The target is a bacterial protein of the family "Acetyltransferases including N-acetylases of ribosomal proteins".

Target sequence: MQTKIDLKKLRLRPYKKCDAKFIVKWSKDEVAFRKWCSDRWQTYPITAEDMNRKYCDNNGDCIDEDNFYPMTLIDNNTVAGHLILRFTDKERTILRFGFVITDDSKRGLGYGKEMLSLALKYSFEILKVNKITLGVFDNNLAAYHCYKSVGFKEIENENKEENCFCDEIWSVSEMEMTKDDYFNKR

Starting minibinder: MVELVLSIFRAMRKAPSHERVELSEEIIEILENAPAEVFSKPEVLERLLVNARVAYWLNIQQPDDEGENPEDVKEAAKNLKRIEKELEKRLQ

The two are predicted to dock like this:
Amino acid sequence: MQTKIDLKKLRLRPYKKCDAKFIVKWSKDEVAFRKWCSDRWQTYPITAEDMNRKYCDNNGDCIDEDNFYPMTLIDNNTVAGHLILRFTDKERTILRFGFVITDDSKRGLGYGKEMLSLALKYSFEILKVNKITLGVFDNNLAAYHCYKSVGFKEIENENKEENCFCDEIWSVSEMEMTKDDYFNKR
Amino acid sequence: MVELVLSIFRAMRKAPSHERVELSEEIIEILENAPAEVFSKPEVLERLLVNARVAYWLNIQQPDDEGENPEDVKEAAKNLKRIEKELEKRLQ
Repeated sequence: MQTKIDLKKLRLRPYKKCDAKFIVKWSKDEVAFRKWCSDRWQTYPITAEDMNRKYCDNNGDCIDEDNFYPMTLIDNNTVAGHLILRFTDKERTILRFGFVITDDSKRGLGYGKEMLSLALKYSFEILKVNKITLGVFDNNLAAYHCYKSVGFKEIENENKEENCFCDEIWSVSEMEMTKDDYFNKR
Repeated sequence: MVELVLSIFRAMRKAPSHERVELSEEIIEILENAPAEVFSKPEVLERLLVNARVAYWLNIQQPDDEGENPEDVKEAAKNLKRIEKELEKRLQ
């Protein structure tokens, strides 16, 4: 397959209810599902309605209506990726990225890296935040390497979050990027 | 009136294109008709300016998406740039 993909035409737009039906299919098994959303839904699989109940009816479980920014990556009118951005401090200077996922059929084509690049631009240049954080399971090496490739660095975390999924204990590594990190590399 | 404008920006983040035109027009009307001192503090103006830039950026990412009207997207973009310019002018 010699399909030419123009990553420069990718757009990051607000999440819409119609996106859910595509996103819920990208986790092909429970391991992939838990790597995506941890324990935020108790059962796998979930439906588009389950996703929209959390995102639209419950404001992504954010108490403050101004803190939840779900986003969708669009490739030539096709839903290609998804993440959420959440403010985690009162001053709205720290964002946390979460629920980062791309269409599983398009792995290794640069979609995740470009989506993160667009989200970083939105966060630092438009929202003007000081820092972005995220968590990644230690067993999710693909995501970890993707985050490193766009400039996230791992930080020390004495009290790592642990979850029991699929009869294993999964630990979370914390990563961050500061405003200085972002603008000094650009 | 500041809280009203912030609530309108908040509504725009979830609104379809037609409503974003109406909401941005409402912000323009409030800014043009409010007493000068309401929107004069630099901290307030800077917060509103971030909100205007956010609204603009999110709006232009949606020109052909399902349920969006491209002409409304263009009109909302014009309104939001007008709001941004007015806020920048007041910061000088």

All structures and binding outcomes here are computed predictions, untested by experiment.

The first design combined R13P in the binder's helix 1 with R53I in helix 3, and ranked far lower than its parent, the starting design. Binder R13 had formed a salt bridge with target D66 and a hydrogen bond with target Y69, while binder R53 had sat near the like-charged target K128. The variant could not be placed reliably on the target. Proline removes arginine's polar contacts and tends to break helices, making it a plausible but unproven cause.

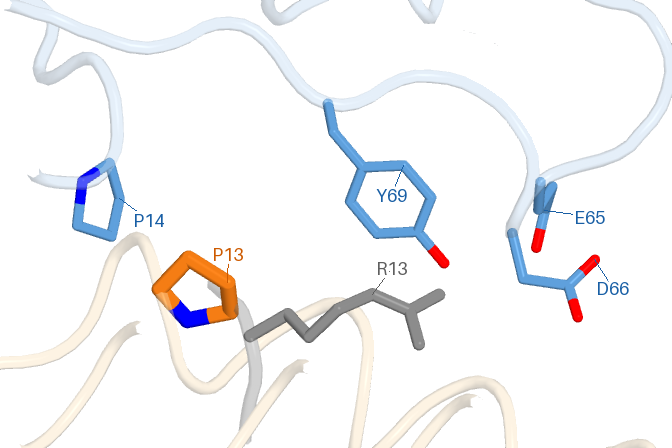
R13P with target P14, E65, D66 and Y69; the old side chain is gray, the new one orange and the target's residues blue. Here and below, any dashes link polar atoms that lie close in one sampled model; the text follows the consensus of the predictions, so the two can differ.

D64G, in the loop after helix 3, was predicted to boost binding greatly. Neither residue made much contact: aspartate grazed target N77, and glycine target R11. The binder shifted, however, bringing its V50, R53 and V54 against target R92, L127 and F87, respectively. Binder W57 left target L12, and binder Q62 lost its hydrogen bond to target K16. Glycine's backbone freedom may have let helix 3 settle more favorably. This design became the parent.

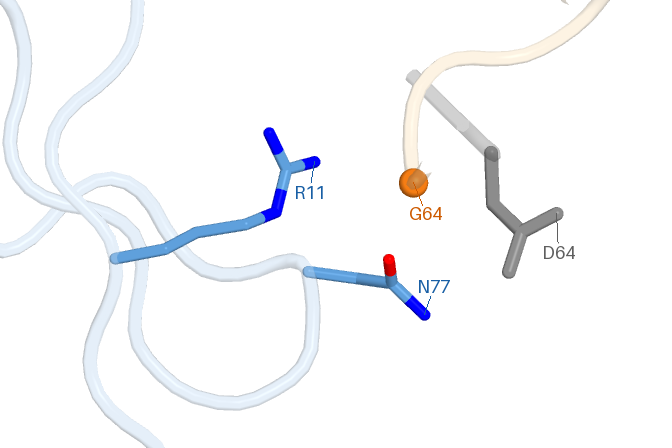
D64G with target R11 and N77.

With Q61K in helix 3 and D65E in the loop, predicted binding was essentially unchanged. Lysine kept glutamine's packing and hydrogen bond with target Y122, but lost its contacts with target R11, L12 and R13. The new glutamate preserved the negative charge and the salt bridges to target R11, R13 and K16. Neither substitution was kept.

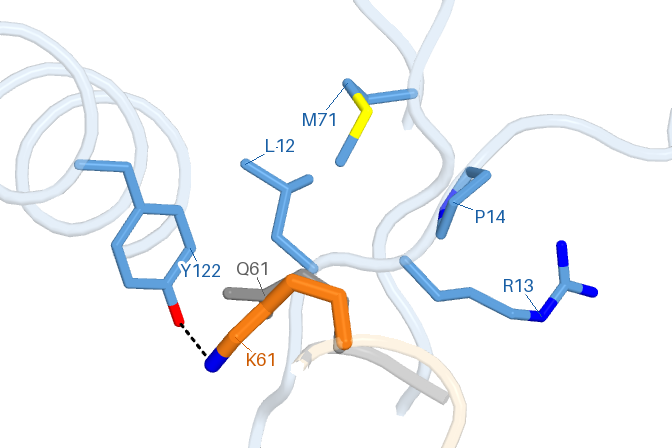
Q61K with target L12, R13, P14, M71 and Y122.

E88Q, in helix 4, ranked about level with the parent and was set aside. The glutamate had only brushed target K128, and glutamine found no lasting contact, so the charge apparently contributed little in this pose.

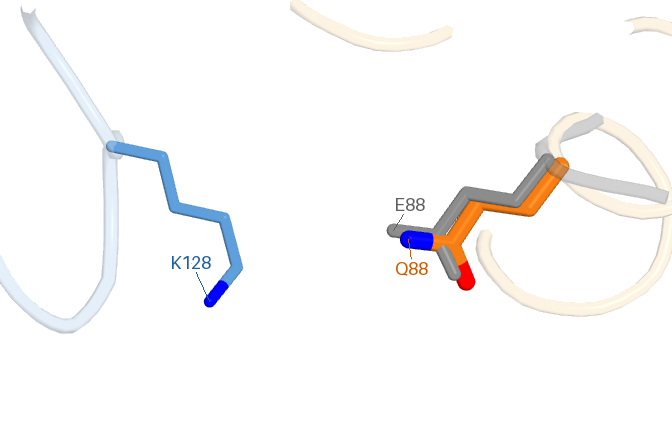
E88Q with target K128.

R10K, in helix 1, made the modelled interaction much weaker. Arginine had bridged both E65 and D66 of the target, whereas lysine, with its smaller charged group, reached only target E65. The binder also moved, and its V50, R53 and V54 lost packing against target R92, K128 and F87. The double salt bridge may have steadied the orientation of this parent, which was retained.

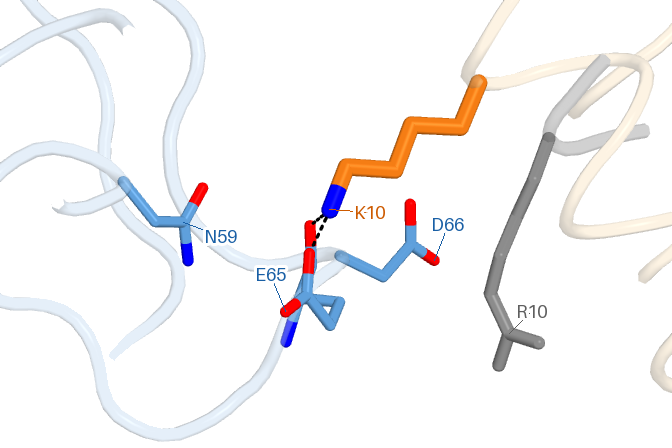
R10K with target N59, E65 and D66.

Q61T ranked far higher. Glutamine had spread across target L12, R13 and Y122, with hydrogen bonds to that tyrosine and, through the backbone, to target R11. Threonine simply packed against target Y122. Elsewhere, binder E84 and E88 gained salt bridges to target K128, although these had also appeared with Q61K and D65E without a net benefit. A compact side chain may simply have fitted this site better. Q61T joined D64G in the new parent.

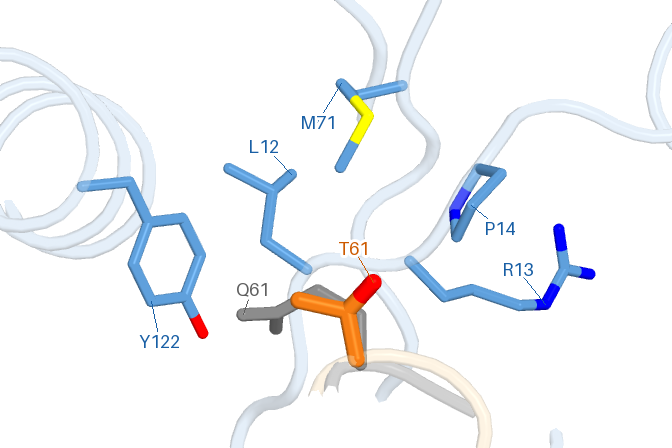
Q61T with target L12, R13, P14, M71 and Y122.

R10K was tried again on this parent and left predicted binding about the same. Here arginine had a salt bridge only to target D66, and lysine merely skimmed target E65 and D66. With the double bridge already gone, the pose seemingly depended less on this position: the same substitution can matter differently in different backgrounds. Arginine stayed.

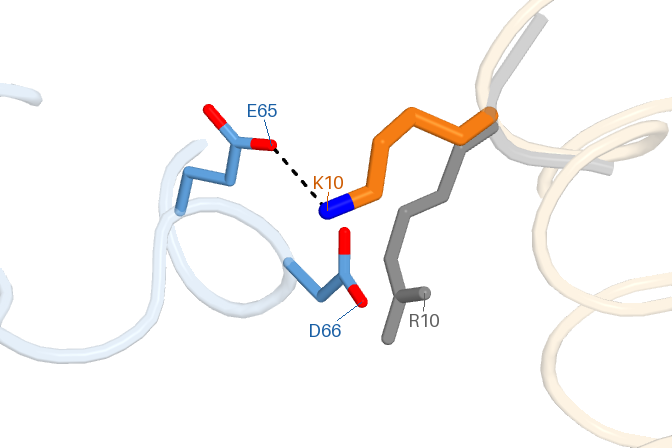
R10K with target E65 and D66.

Together, R53Q and Y56S in helix 3 were predicted to impair binding severely, and both were dropped. Glutamine still lay against target L127 but no longer against target K128, and serine hardly reached target I126, where tyrosine had packed. The salt bridges from binder E84 and E88 to target K128 also disappeared. Relief of a like-charge pairing and new packing of binder W57 and I60 on target I126 evidently did not compensate.

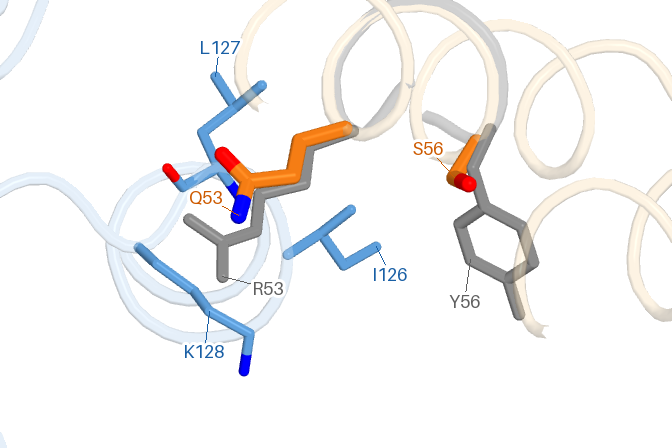
R53Q and Y56S with target I126, L127 and K128.

Pairing Y56H with Q62S, at the end of helix 3, made no appreciable difference to the ranking. Histidine loosened the contact with target I126, and serine the one with target P14, while binder D65 gained packing against target K16. Neither original contact appeared essential, and the parent stood.

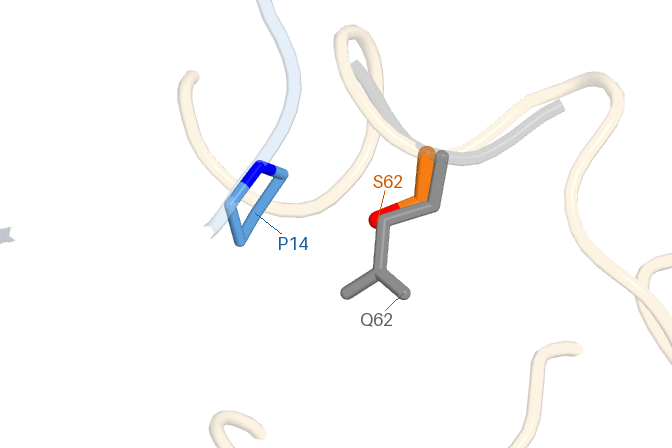
Q62S with target P14.

The modelled interaction held steady with L58I, in helix 3. Leucine had rested on target Y69, and isoleucine rested on target P14 instead. One hydrophobic contact seems to have replaced another of similar worth, and leucine was retained.

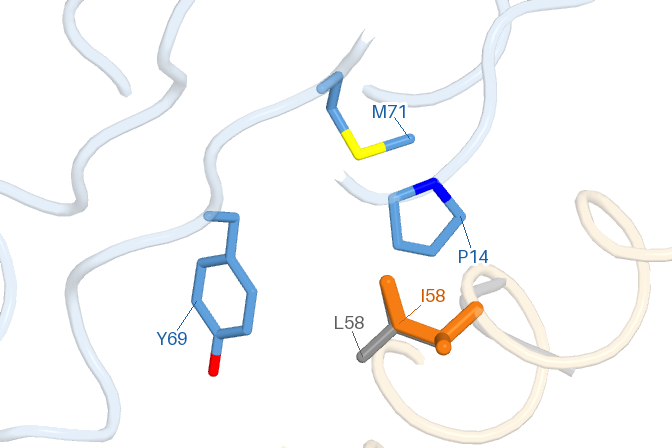
L58I with target P14, Y69 and M71.

Y56V ranked alongside the parent and was not adopted. Valine packed against target I126 as tyrosine had, suggesting that an aromatic ring was unnecessary. Nearby, binder L58 gained contact with target M71 as binder V54 lost contact with target F87.

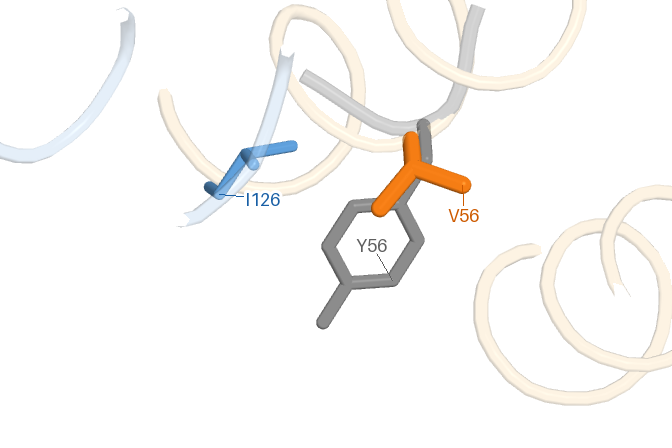
Y56V with target I126.

P42K in helix 3, combined with D65A in the loop, left predicted binding unchanged. Binder position 42 had no persistent target contact with either residue. Alanine, however, removed salt bridges to target R11 and K16. Such bridges on an exposed loop may be worth little, because water competes for the charges, though compensation by P42K could not be excluded. Neither was carried forward.

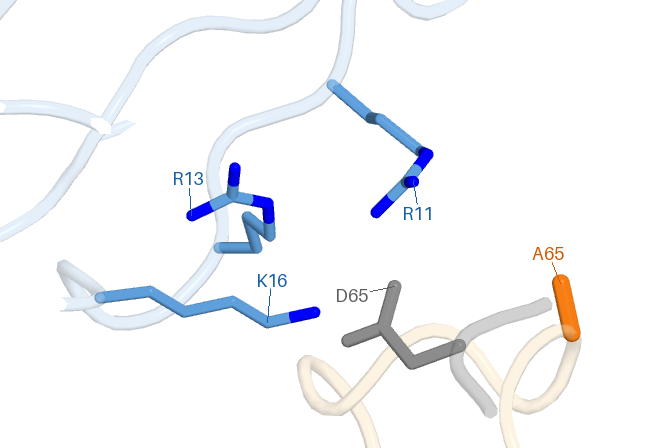
D65A with target R11, R13 and K16.

The design carrying R13V and T61W ranked far lower and was discarded. Valine lost all of arginine's contacts with target D66 and Y69. Tryptophan lay against target L12 and R13, giving up threonine's contact with target Y122. The lost polar anchor, the added bulk or both could have been responsible.

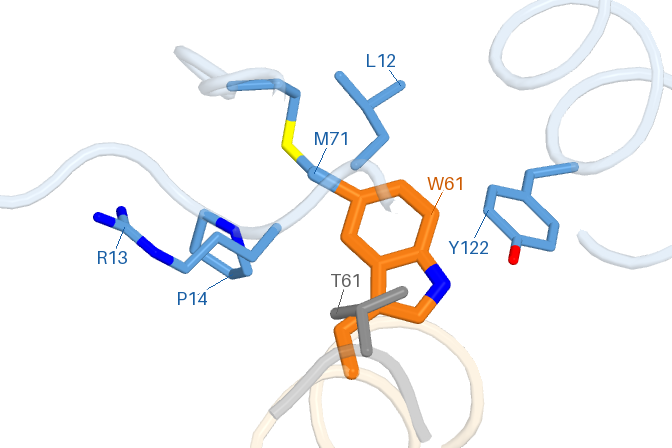
T61W with target L12, R13, P14, M71 and Y122.

On its own, T61Y was predicted to diminish binding sharply. Tyrosine kept the packing against target Y122 and added target I126, so the contacts alone did not explain the result. Since glutamine and lysine had also fared worse than threonine, a reasonable inference is that larger side chains here hindered the seating of helix 3. Threonine remained.

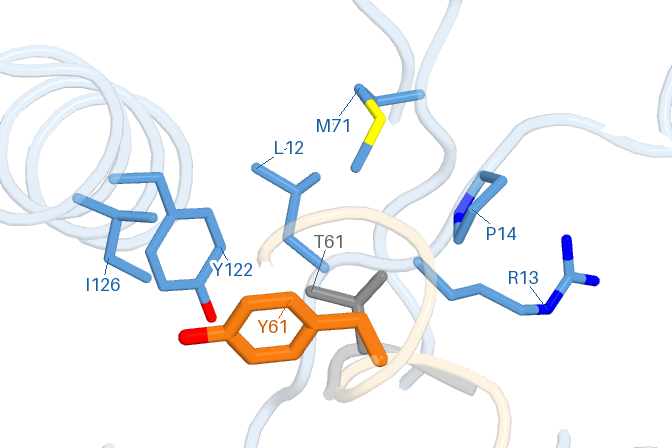
T61Y with target L12, R13, P14, M71, Y122 and I126.

R10Y with W57L, in helix 3, left the modelled interaction about as strong as the parent's. Tyrosine exchanged the salt bridge to target D66 for a hydrogen bond to target E65. Tryptophan had covered target Y69, M71, L85, Y122 and L127, whereas leucine occupied a smaller patch of target Y122, I126 and L127. Each substitution could have been neutral, or their effects could have cancelled. The parent was kept.

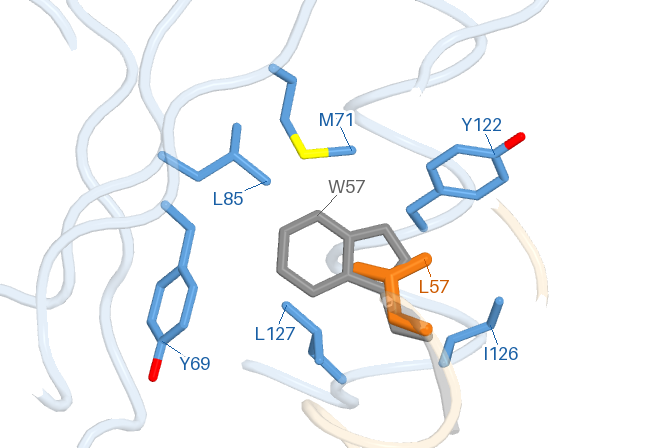
W57L with target Y69, M71, L85, Y122, I126 and L127.

With E84D, in helix 4, predicted binding was greatly reduced. Glutamate had formed a salt bridge with target K128, and the variant gave no dependable binding pose. Aspartate keeps the charge but is one carbon shorter, so it may have fallen short of the lysine or destabilized the helix. Earlier designs had docked without this bridge, so its loss alone would hardly explain so large a drop. Glutamate stayed.

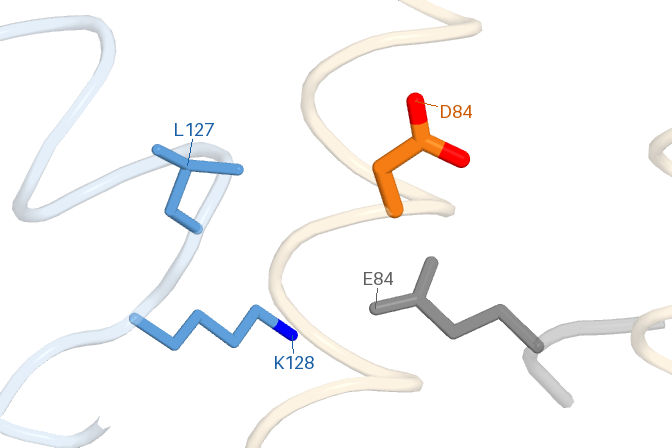
E84D, overlaid on the parent's pose, with target L127 and K128.

R13T together with V54L, in helix 3, ranked lower and was rejected. Threonine lost arginine's hold on target D66 and Y69. Leucine kept valine's contacts with target Y69 and L127 but not target F87. Binder W57 and L58 also came away from target Y69, and binder E84 lost its salt bridge. The two effects could not be separated, but every design that replaced binder R13 had ranked below its parent.

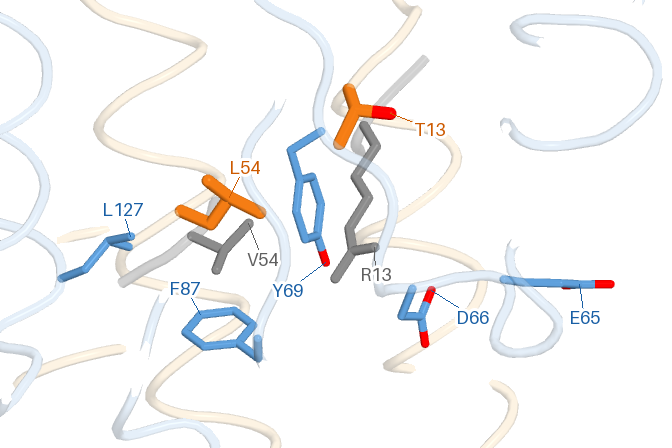
V54L and R13T with target E65, D66, Y69, F87 and L127.

W57L, this time with P63L in the loop, was predicted to improve binding. Binder L57 again traded tryptophan's broad footprint for target Y122, I126 and L127. Where proline had only grazed target R11, binder L63 made a backbone hydrogen bond to it, perhaps because replacing proline frees the backbone and restores its amide hydrogen. Binder R47 gained a salt bridge to target D66, and binder R10 and L58 gained packing against target E65 and P14, respectively. Neither substitution had been tested alone, so the credit belonged to the pair, and both were kept.

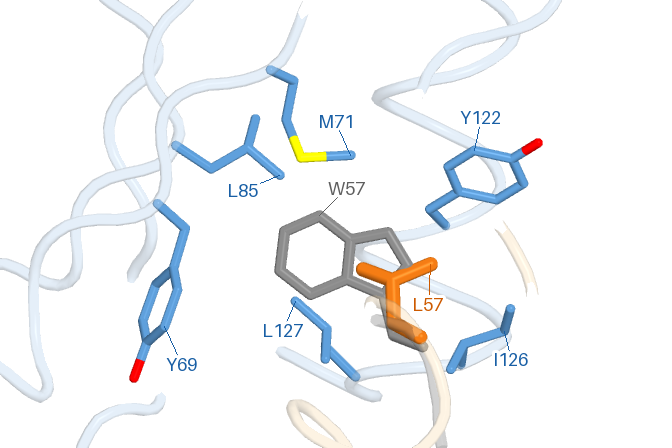
W57L with target Y69, M71, L85, Y122, I126 and L127.

That design was the best overall. It carried W57L, Q61T, P63L and D64G, ranked far higher than the start and had a confidently predicted interface.

Final sequence: MVELVLSIFRAMRKAPSHERVELSEEIIEILENAPAEVFSKPEVLERLLVNARVAYLLNITQLGDEGENPEDVKEAAKNLKRIEKELEKRLQ

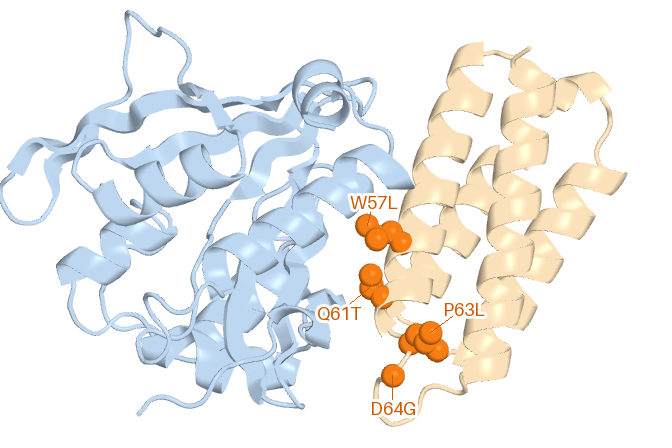
The whole final complex, with the target pale blue, the binder pale orange and side chains that differ from the start shown as orange spheres.

Against this target, the predictions favored a hydrophobic face on helix 3, with binder V50, V54, L57 and L58 covering target P14, Y69, F87, Y122, I126 and L127. Binder position 61 did best with a compact threonine against target Y122. In the binder's following loop, glycine was favored at 64, and leucine at 63, introduced together with L57, supplied a backbone hydrogen bond to target R11.

Around that core, the favored designs offered complementary charges: binder R10, R13 and R47 toward the acidic patch of target E65 and D66, and binder E84 and E88 toward target K128. Binder R13, which also engaged target Y69, appeared important, although it was never changed alone, while the need for arginine at binder position 10 depended on the parent. The binder tolerated valine at 56 and isoleucine at 58 and, in paired substitutions, serine at 62 and alanine at 65.

For the binder, the predictions argued against a bulky aromatic residue at 61, a shortened acid at 84, the replacement of R13, and trimming R53 and Y56 together.